# Mutations in a minibinder against a putative actinomycete transcriptional regulator

The starting design was a helical, 93-residue minibinder set against a putative transcriptional regulator of a viral defense system from Actinomycetes.

Target sequence: MRQRDEEPRARLWRRAARQRGFFTAAQALLDGYSYQSQYFHVRRGNWTRIDRGLYRFREYADLPSSDLDHLVRWSLWSLDRAVFSHETALSVHGLAPVDPAVVHMTVPPGFRQRDPAVLTHRADLSPADVEHRDGFRVTTLARTLIDLNIQPTNKDL

Starting binder sequence: DEDLDEEFDEFLEGFLELIPEDDEEAKEQFKELFKEKKEEIKADFKKNVKEAENEEERKEAKQDMRDDMMDVFYDFWDEKYEDEEEEEEEEEE

Predicted structure:
Amino acid sequence: MRQRDEEPRARLWRRAARQRGFFTAAQALLDGYSYQSQYFHVRRGNWTRIDRGLYRFREYADLPSSDLDHLVRWSLWSLDRAVFSHETALSVHGLAPVDPAVVHMTVPPGFRQRDPAVLTHRADLSPADVEHRDGFRVTTLARTLIDLNIQPTNKDL
Amino acid sequence: DEDLDEEFDEFLEGFLELIPEDDEEAKEQFKELFKEKKEEIKADFKKNVKEAENEEERKEAKQDMRDDMMDVFYDFWDEKYEDEEEEEEEEEE
């Protein structure tokens, strides 16, 4: 391993590897890419522009997709403030099929971003209501059932 | 406010350099578009900063402003050069 300053690509690549190849414009800037160089990389096809301020390394587009990929991208879209909840959390817990068209997330009351593919629910969640996954957060099963107004089946009596 | 205008000016200058040097029409079109969009982006930023409750929300407002400026250029490029395949340099061999 060489003993020199790390190159911007090496920093961004390592960051993106923890985020399924996704990264934000702010993260790229932190890792050494000016906004002009970011556009250059998109123009050259080195990066795919996924959405406003959101990119992915081209190398990850050649890999098989995972249902979890889209949750990582939406977590980054939310600046990691989202906790996936409601119908989306139910699918994360394996109790419903994935709906790729609509993502449910619970966000802090001050959250202002909007997207037609996202349904936001505003609440302050306690840490006990939240599970951490690889690259995103989701409500616990118990909180998910409460959010959906679903009673546990074993206690139907 | 003066620091904000400087940031917009630096952004404009940097992105004009990315438009093909000989496409003066595109440069003028982008200048006019950016001038119009700048006022909208500034208004949104000032509103978001005024409504921010903590430093994290102020940082997010600033990042959102910068993402909006990037969108102006991406949207301009797509409309001006839509469906253009990967730009190839035409060089004589």

Binder helix 3 supplied most of the interface. Its D64, D68 and D71 formed salt bridges with target R52, and D71 also reached target R49. Binder M70, F73, Y74 and W77, with F15 and L18 from helix 1, gathered around target Y35 and Y39, while binder E51 and E60 met the target loops bearing R112 and R81.

Every structure and every judgment of binding here came from computation, not measurement. Each mutant was built on and compared with the template, the best design up to that point.

## 1. Position 10

Mutating E to K at position 10, in helix 1, left predicted binding essentially unchanged. Either side chain only grazed target Q36, which probably explained why charge reversal was tolerated. The starting design remained the template.

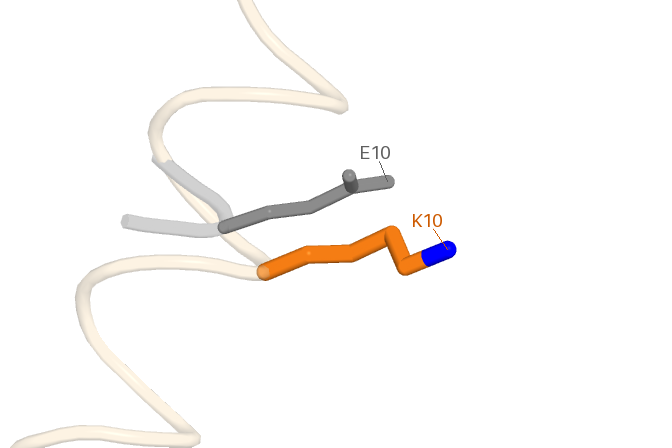
E to K at position 10, with the old side chain gray and the new orange; target residues, blue in close-ups, were too distant to be drawn. Each close-up shows one of several predicted models, with close polar atoms joined by dashes; the description keeps to bonds found in a majority of the models.

## 2. Position 51

Changing E to Q at position 51, in helix 2, brought neither a predicted gain nor a loss and was not retained. Glutamate had formed a salt bridge with target R112, which glutamine scarcely reached, so that pairing appeared dispensable.

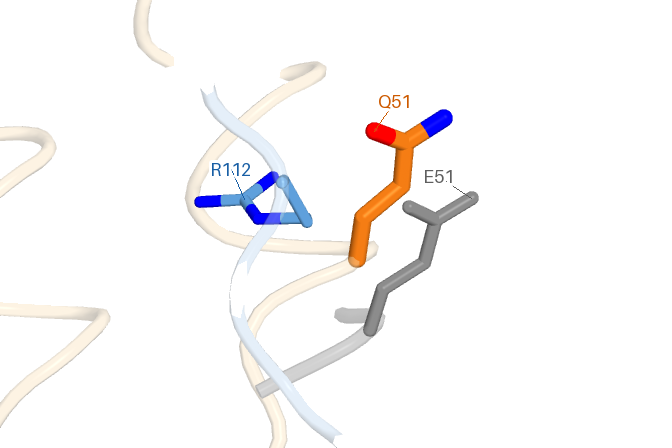
E to Q at position 51, beside target R112.

## 3. Position 15

The mutation of F to W at position 15, in helix 1, gave a predicted loss and was discarded. Both rings lay against target Y35, Q36 and Y39, although binder E60 no longer packed against target R81. The larger indole may have crowded the site and shifted the binder.

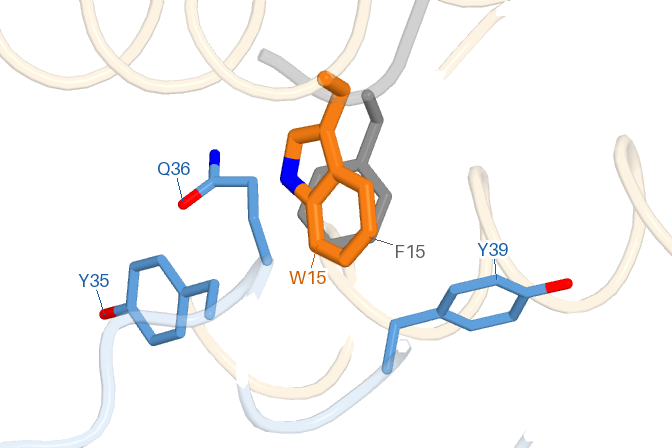
F to W at position 15, with target Y35, Q36 and Y39.

## 4. Positions 18 and 73

Combining L to Y at position 18 (helix 1) with F to K at position 73 (helix 3) produced a predicted loss, so the template stood. Both positions still touched target Y39, and position 18 kept target Q36, but binder F15 withdrew from target Y35 and Q36. Nearby packing seemed disturbed, though neither mutation could be blamed individually.

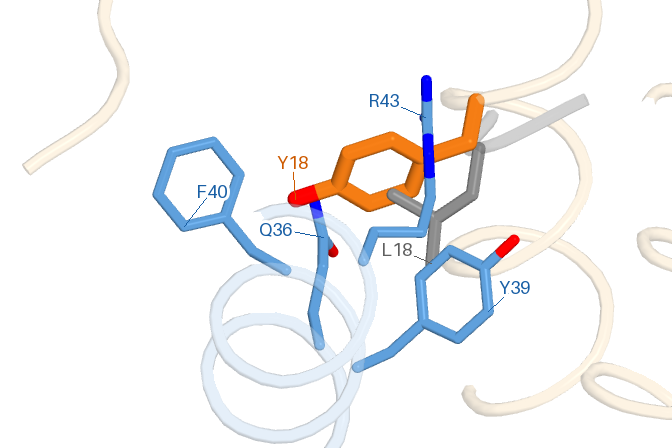
L to Y at position 18, with target Q36, Y39, F40 and R43.

## 5. Position 15

Mutating F to M at position 15 yielded a large predicted gain. Whereas phenylalanine had touched target Y35, Q36 and Y39, methionine kept only Y35. Hydrogen bonds appeared from binder E7 and R66 to target Y35, and from binder E17 to target Q36. Together with the tryptophan result, this suggested that a slimmer, flexible side chain let helix 1 settle more favorably. This mutant became the template.

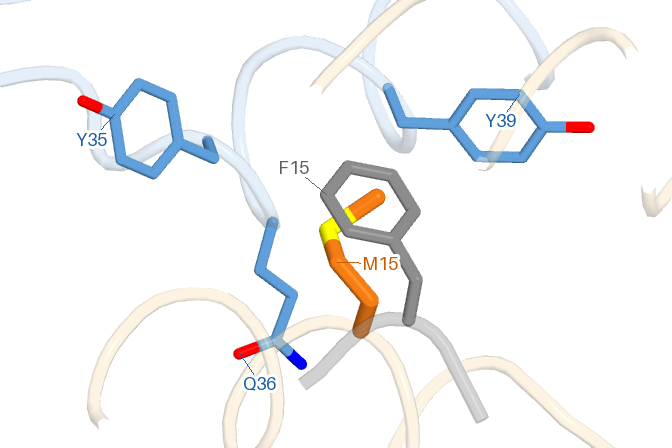
F to M at position 15, with target Y35, Q36 and Y39.

## 6. Positions 70 and 86

Pairing M to E at position 70 with E to I at position 86, both in helix 3, caused a large predicted loss. Position 86 had no persistent target contact in either form. Position 70 left target Y35 for Y39, forming a salt bridge with target R49 and hydrogen bonds to target Y55 and the G53 backbone. Binder D64 meanwhile lost its salt bridge to target R52. Neither mutation was kept.

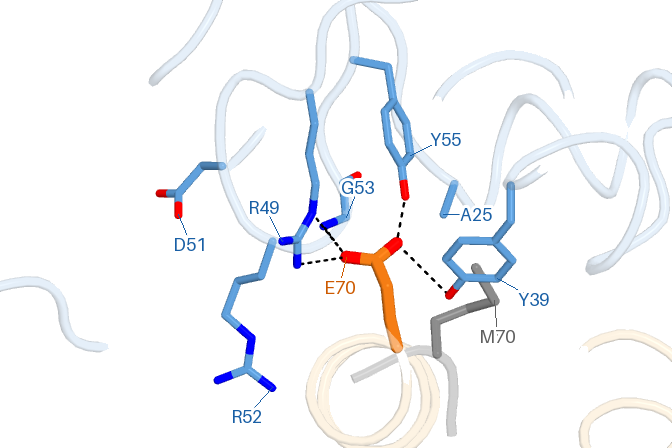
M to E at position 70, with target residues including Y39, R49, G53 and Y55.

## 7. Position 11

With F to I at position 11, in helix 1, the predicted loss was large, and the template was retained. Phenylalanine had rested against target Y35, whereas the mutant could not be placed reliably on the target. A shorter, branched side chain may have been a poor substitute for the flat ring.

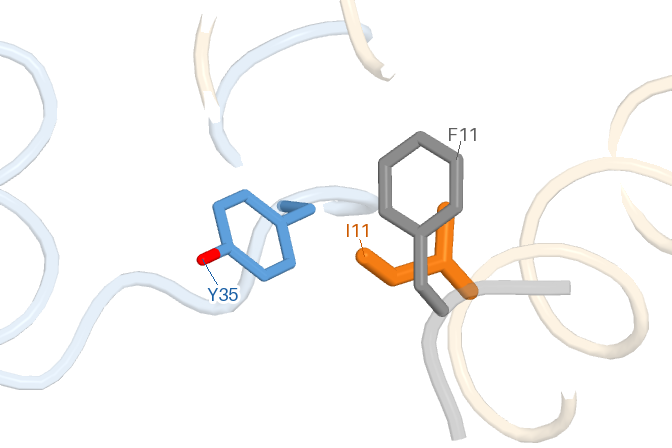
F to I at position 11, beside target Y35.

## 8. Position 70

On its own, M to E at position 70 also led to a large predicted loss and was rejected. Packing against target Y35 again gave way to polar bonds with target R49, G53 and Y55, and the salt bridge from binder D64 to target R52 disappeared. The new bonds probably could not repay the lost hydrophobic contact and the cost of stripping water from a carboxylate.

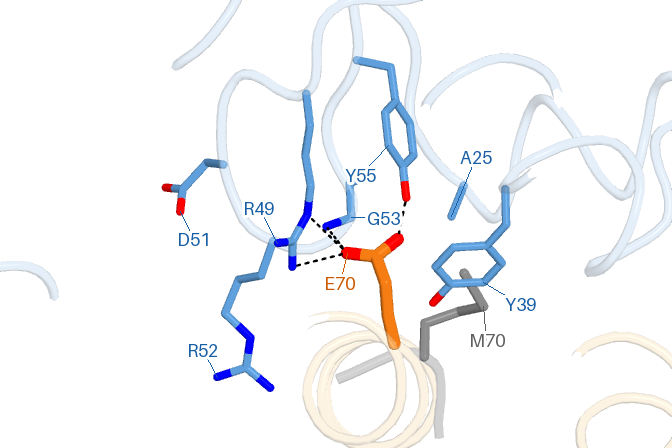
M to E at position 70, with target residues including R49, R52, G53 and Y55.

## 9. Position 86

The single mutation of E to I at position 86 was predicted to be neutral and was not adopted. Glutamate had made no lasting contact, and isoleucine merely brushed target R43. The earlier double mutant's loss was therefore attributable to position 70.

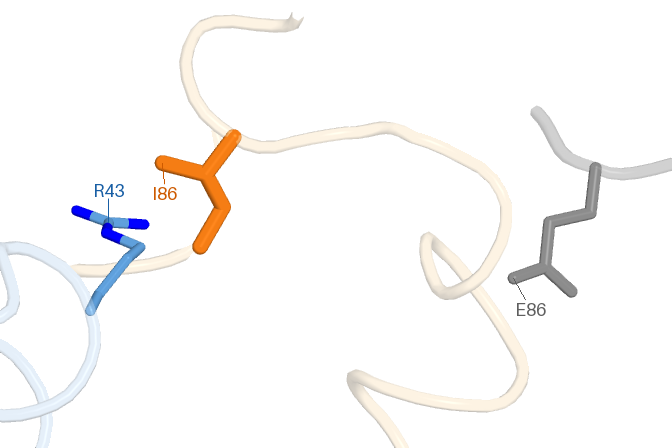
E to I at position 86 near target R43, with the old binder laid onto the new pose.

## 10. Position 71

Changing D to N at position 71, in helix 3, resulted in a large predicted loss. Aspartate had bridged target R49 and R52, and with asparagine no dependable binding arrangement emerged. Because these side chains are similar in size, the negative charge was probably what mattered. The template kept D71.

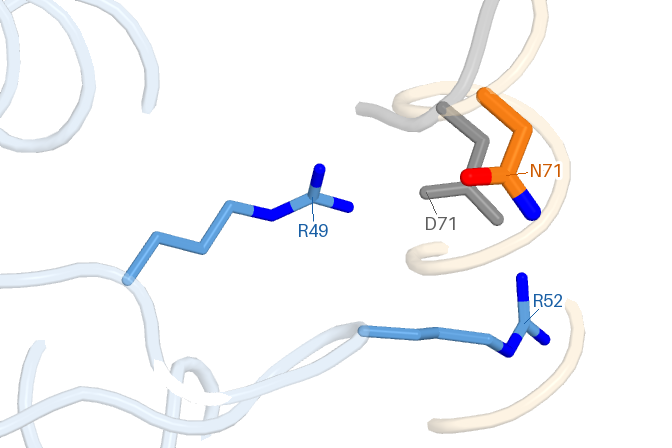
D to N at position 71 with target R49 and R52, the mutant laid onto the template's pose.

## 11. Position 60

The charge reversal E to K at position 60, in helix 3, delivered a predicted gain and was carried forward. Lysine stayed against target L79, gave up the salt bridge to target R81 and reached target Q113. Binder E57 took over that bridge and met target R112, while binder K59 joined the packing at target L79. Replacing one acid in this acidic stretch may have let its neighbors engage better.

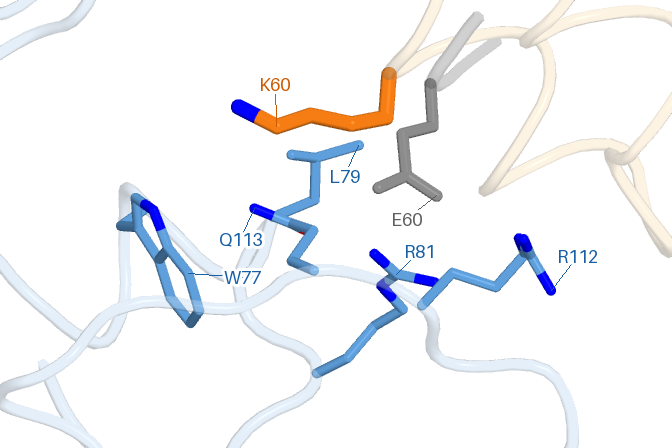
E to K at position 60, with target W77, L79, R81, R112 and Q113.

## 12. Positions 60 and 74

A mutant carrying K to D at position 60 and Y to F at position 74 showed a predicted loss and was set aside. Binder D60 paired with target R81 and lacked lysine's contact with target Q113, while binder E57 lost its hold on target R81 and R112. Binder F74, without a hydroxyl, lost the hydrogen bond to target Y55 but added contact with target V42. The two effects could not be separated.

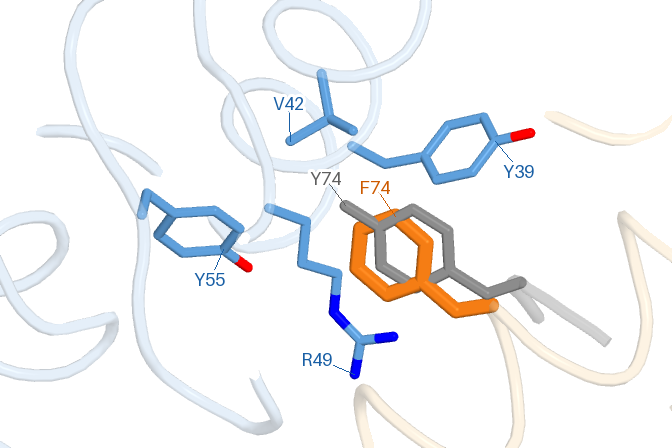
Y to F at position 74, with target Y39, V42, R49 and Y55.

## 13. Positions 59 and 60

Together, K to A at position 59 and K to D at position 60 incurred a predicted loss, so both lysines stayed. Alanine fell short of target L79. Binder D60 again paired with target R81, and binder E57 again lost its links to target R81 and R112. The recurrence suggested that an acid at position 60 competed with E57, although aspartate was not tested alone.

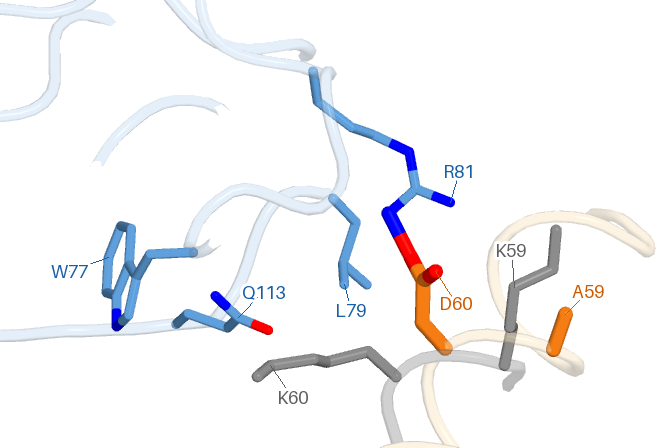
K to A at position 59 and K to D at position 60, with target W77, L79, R81 and Q113.

## 14. Position 56

After mutation of E to Q at position 56, in helix 3, predicted binding held level, and the template was unchanged. Acid and amide both lay against target R81, a contact that apparently needed no charge.

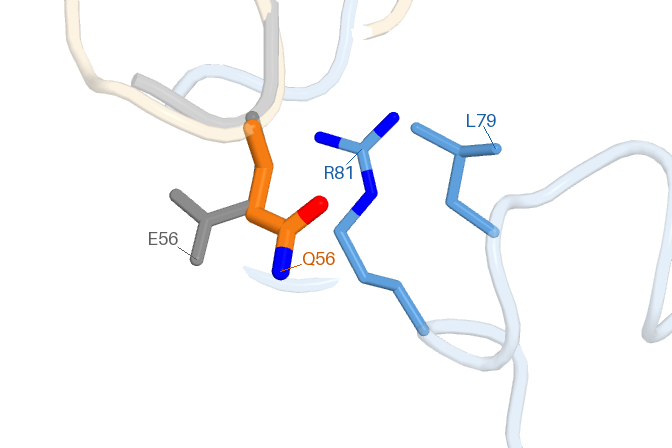
E to Q at position 56, with target L79 and R81.

## 15. Positions 74 and 77

Introducing Y to F at position 74 with W to M at position 77 brought a predicted gain and a new template. Binder F74 kept target Y39 and R49, added V42, and packed against Y55 instead of hydrogen bonding to it. Binder M77 still touched target Y39, without tryptophan's hydrogen bond to that residue or its contact with target R43. Elsewhere, binder K60 bonded to the backbone of target W77, and binder D71 lost its salt bridge to target R52. Better nonpolar fit may have outweighed the lost polar bonds, but the credit belonged to the pair.

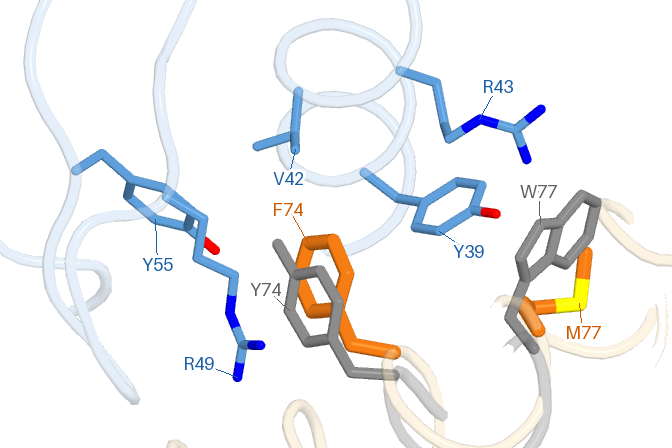
Y to F at position 74 and W to M at position 77, with target Y39, V42, R43, R49 and Y55.

## 16. Positions 63 and 74

For Q to I at position 63 with F to D at position 74, both in helix 3, the outcome was a large predicted loss, and neither was kept. Isoleucine preserved the contact with target A26 and added target L79. Aspartate formed a salt bridge with target R49 but abandoned target Y39, V42 and Y55. Losing the ring was a plausible cause, though not an isolated one.

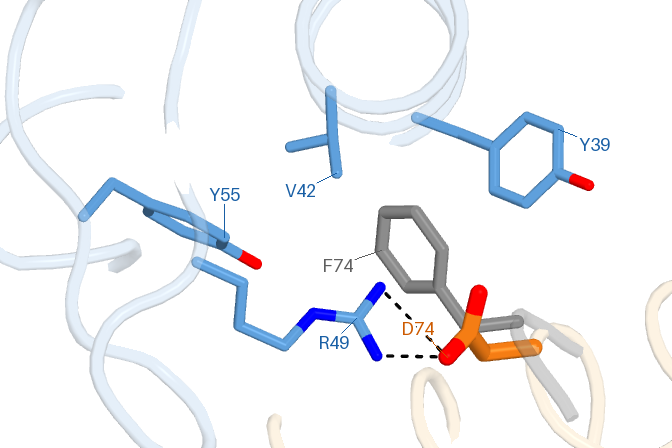
F to D at position 74, with target Y39, V42, R49 and Y55.

## The final design and the target's preferences

Mutant 15 was the best overall, with a confidently modelled interface and a large predicted gain over the start. It carried F to M at position 15, E to K at position 60, Y to F at position 74 and W to M at position 77.

Final binder sequence: DEDLDEEFDEFLEGMLELIPEDDEEAKEQFKELFKEKKEEIKADFKKNVKEAENEEERKKAKQDMRDDMMDVFFDFMDEKYEDEEEEEEEEEE

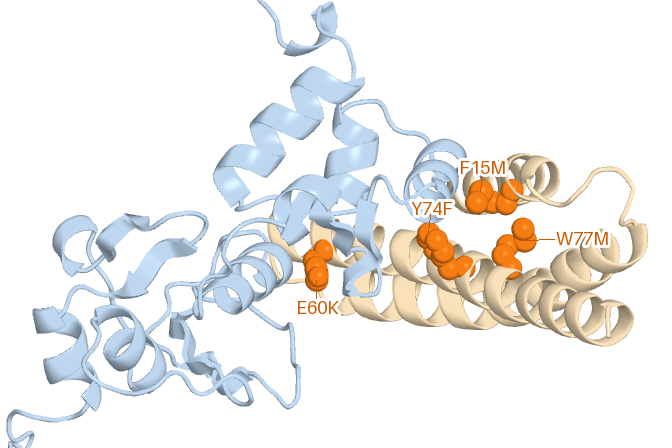
The final complex, with the target pale blue, the binder pale orange and side chains that differ from the start as orange spheres.

The predictions favored a hydrophobic surface around target Y35 and Y39: an aromatic ring at binder position 11, flexible methionines at 15 and 70, and, as pairs, L18 with F73 and F74 with M77. They also favored precisely placed charges, with aspartate at binder position 71 beside target R49 and R52, and lysine at 60, apparently leaving target R81 to binder E57. Binder positions 10, 51, 56 and 86 tolerated the substitutions tried.

The predictions argued against extra bulk at binder position 15, isoleucine at 11, a neutral amide at 71 and an acid at 70 or 60, and probably at 74. Despite this target's many arginines, a new salt bridge appeared to be a poor exchange for hydrophobic packing against its tyrosines.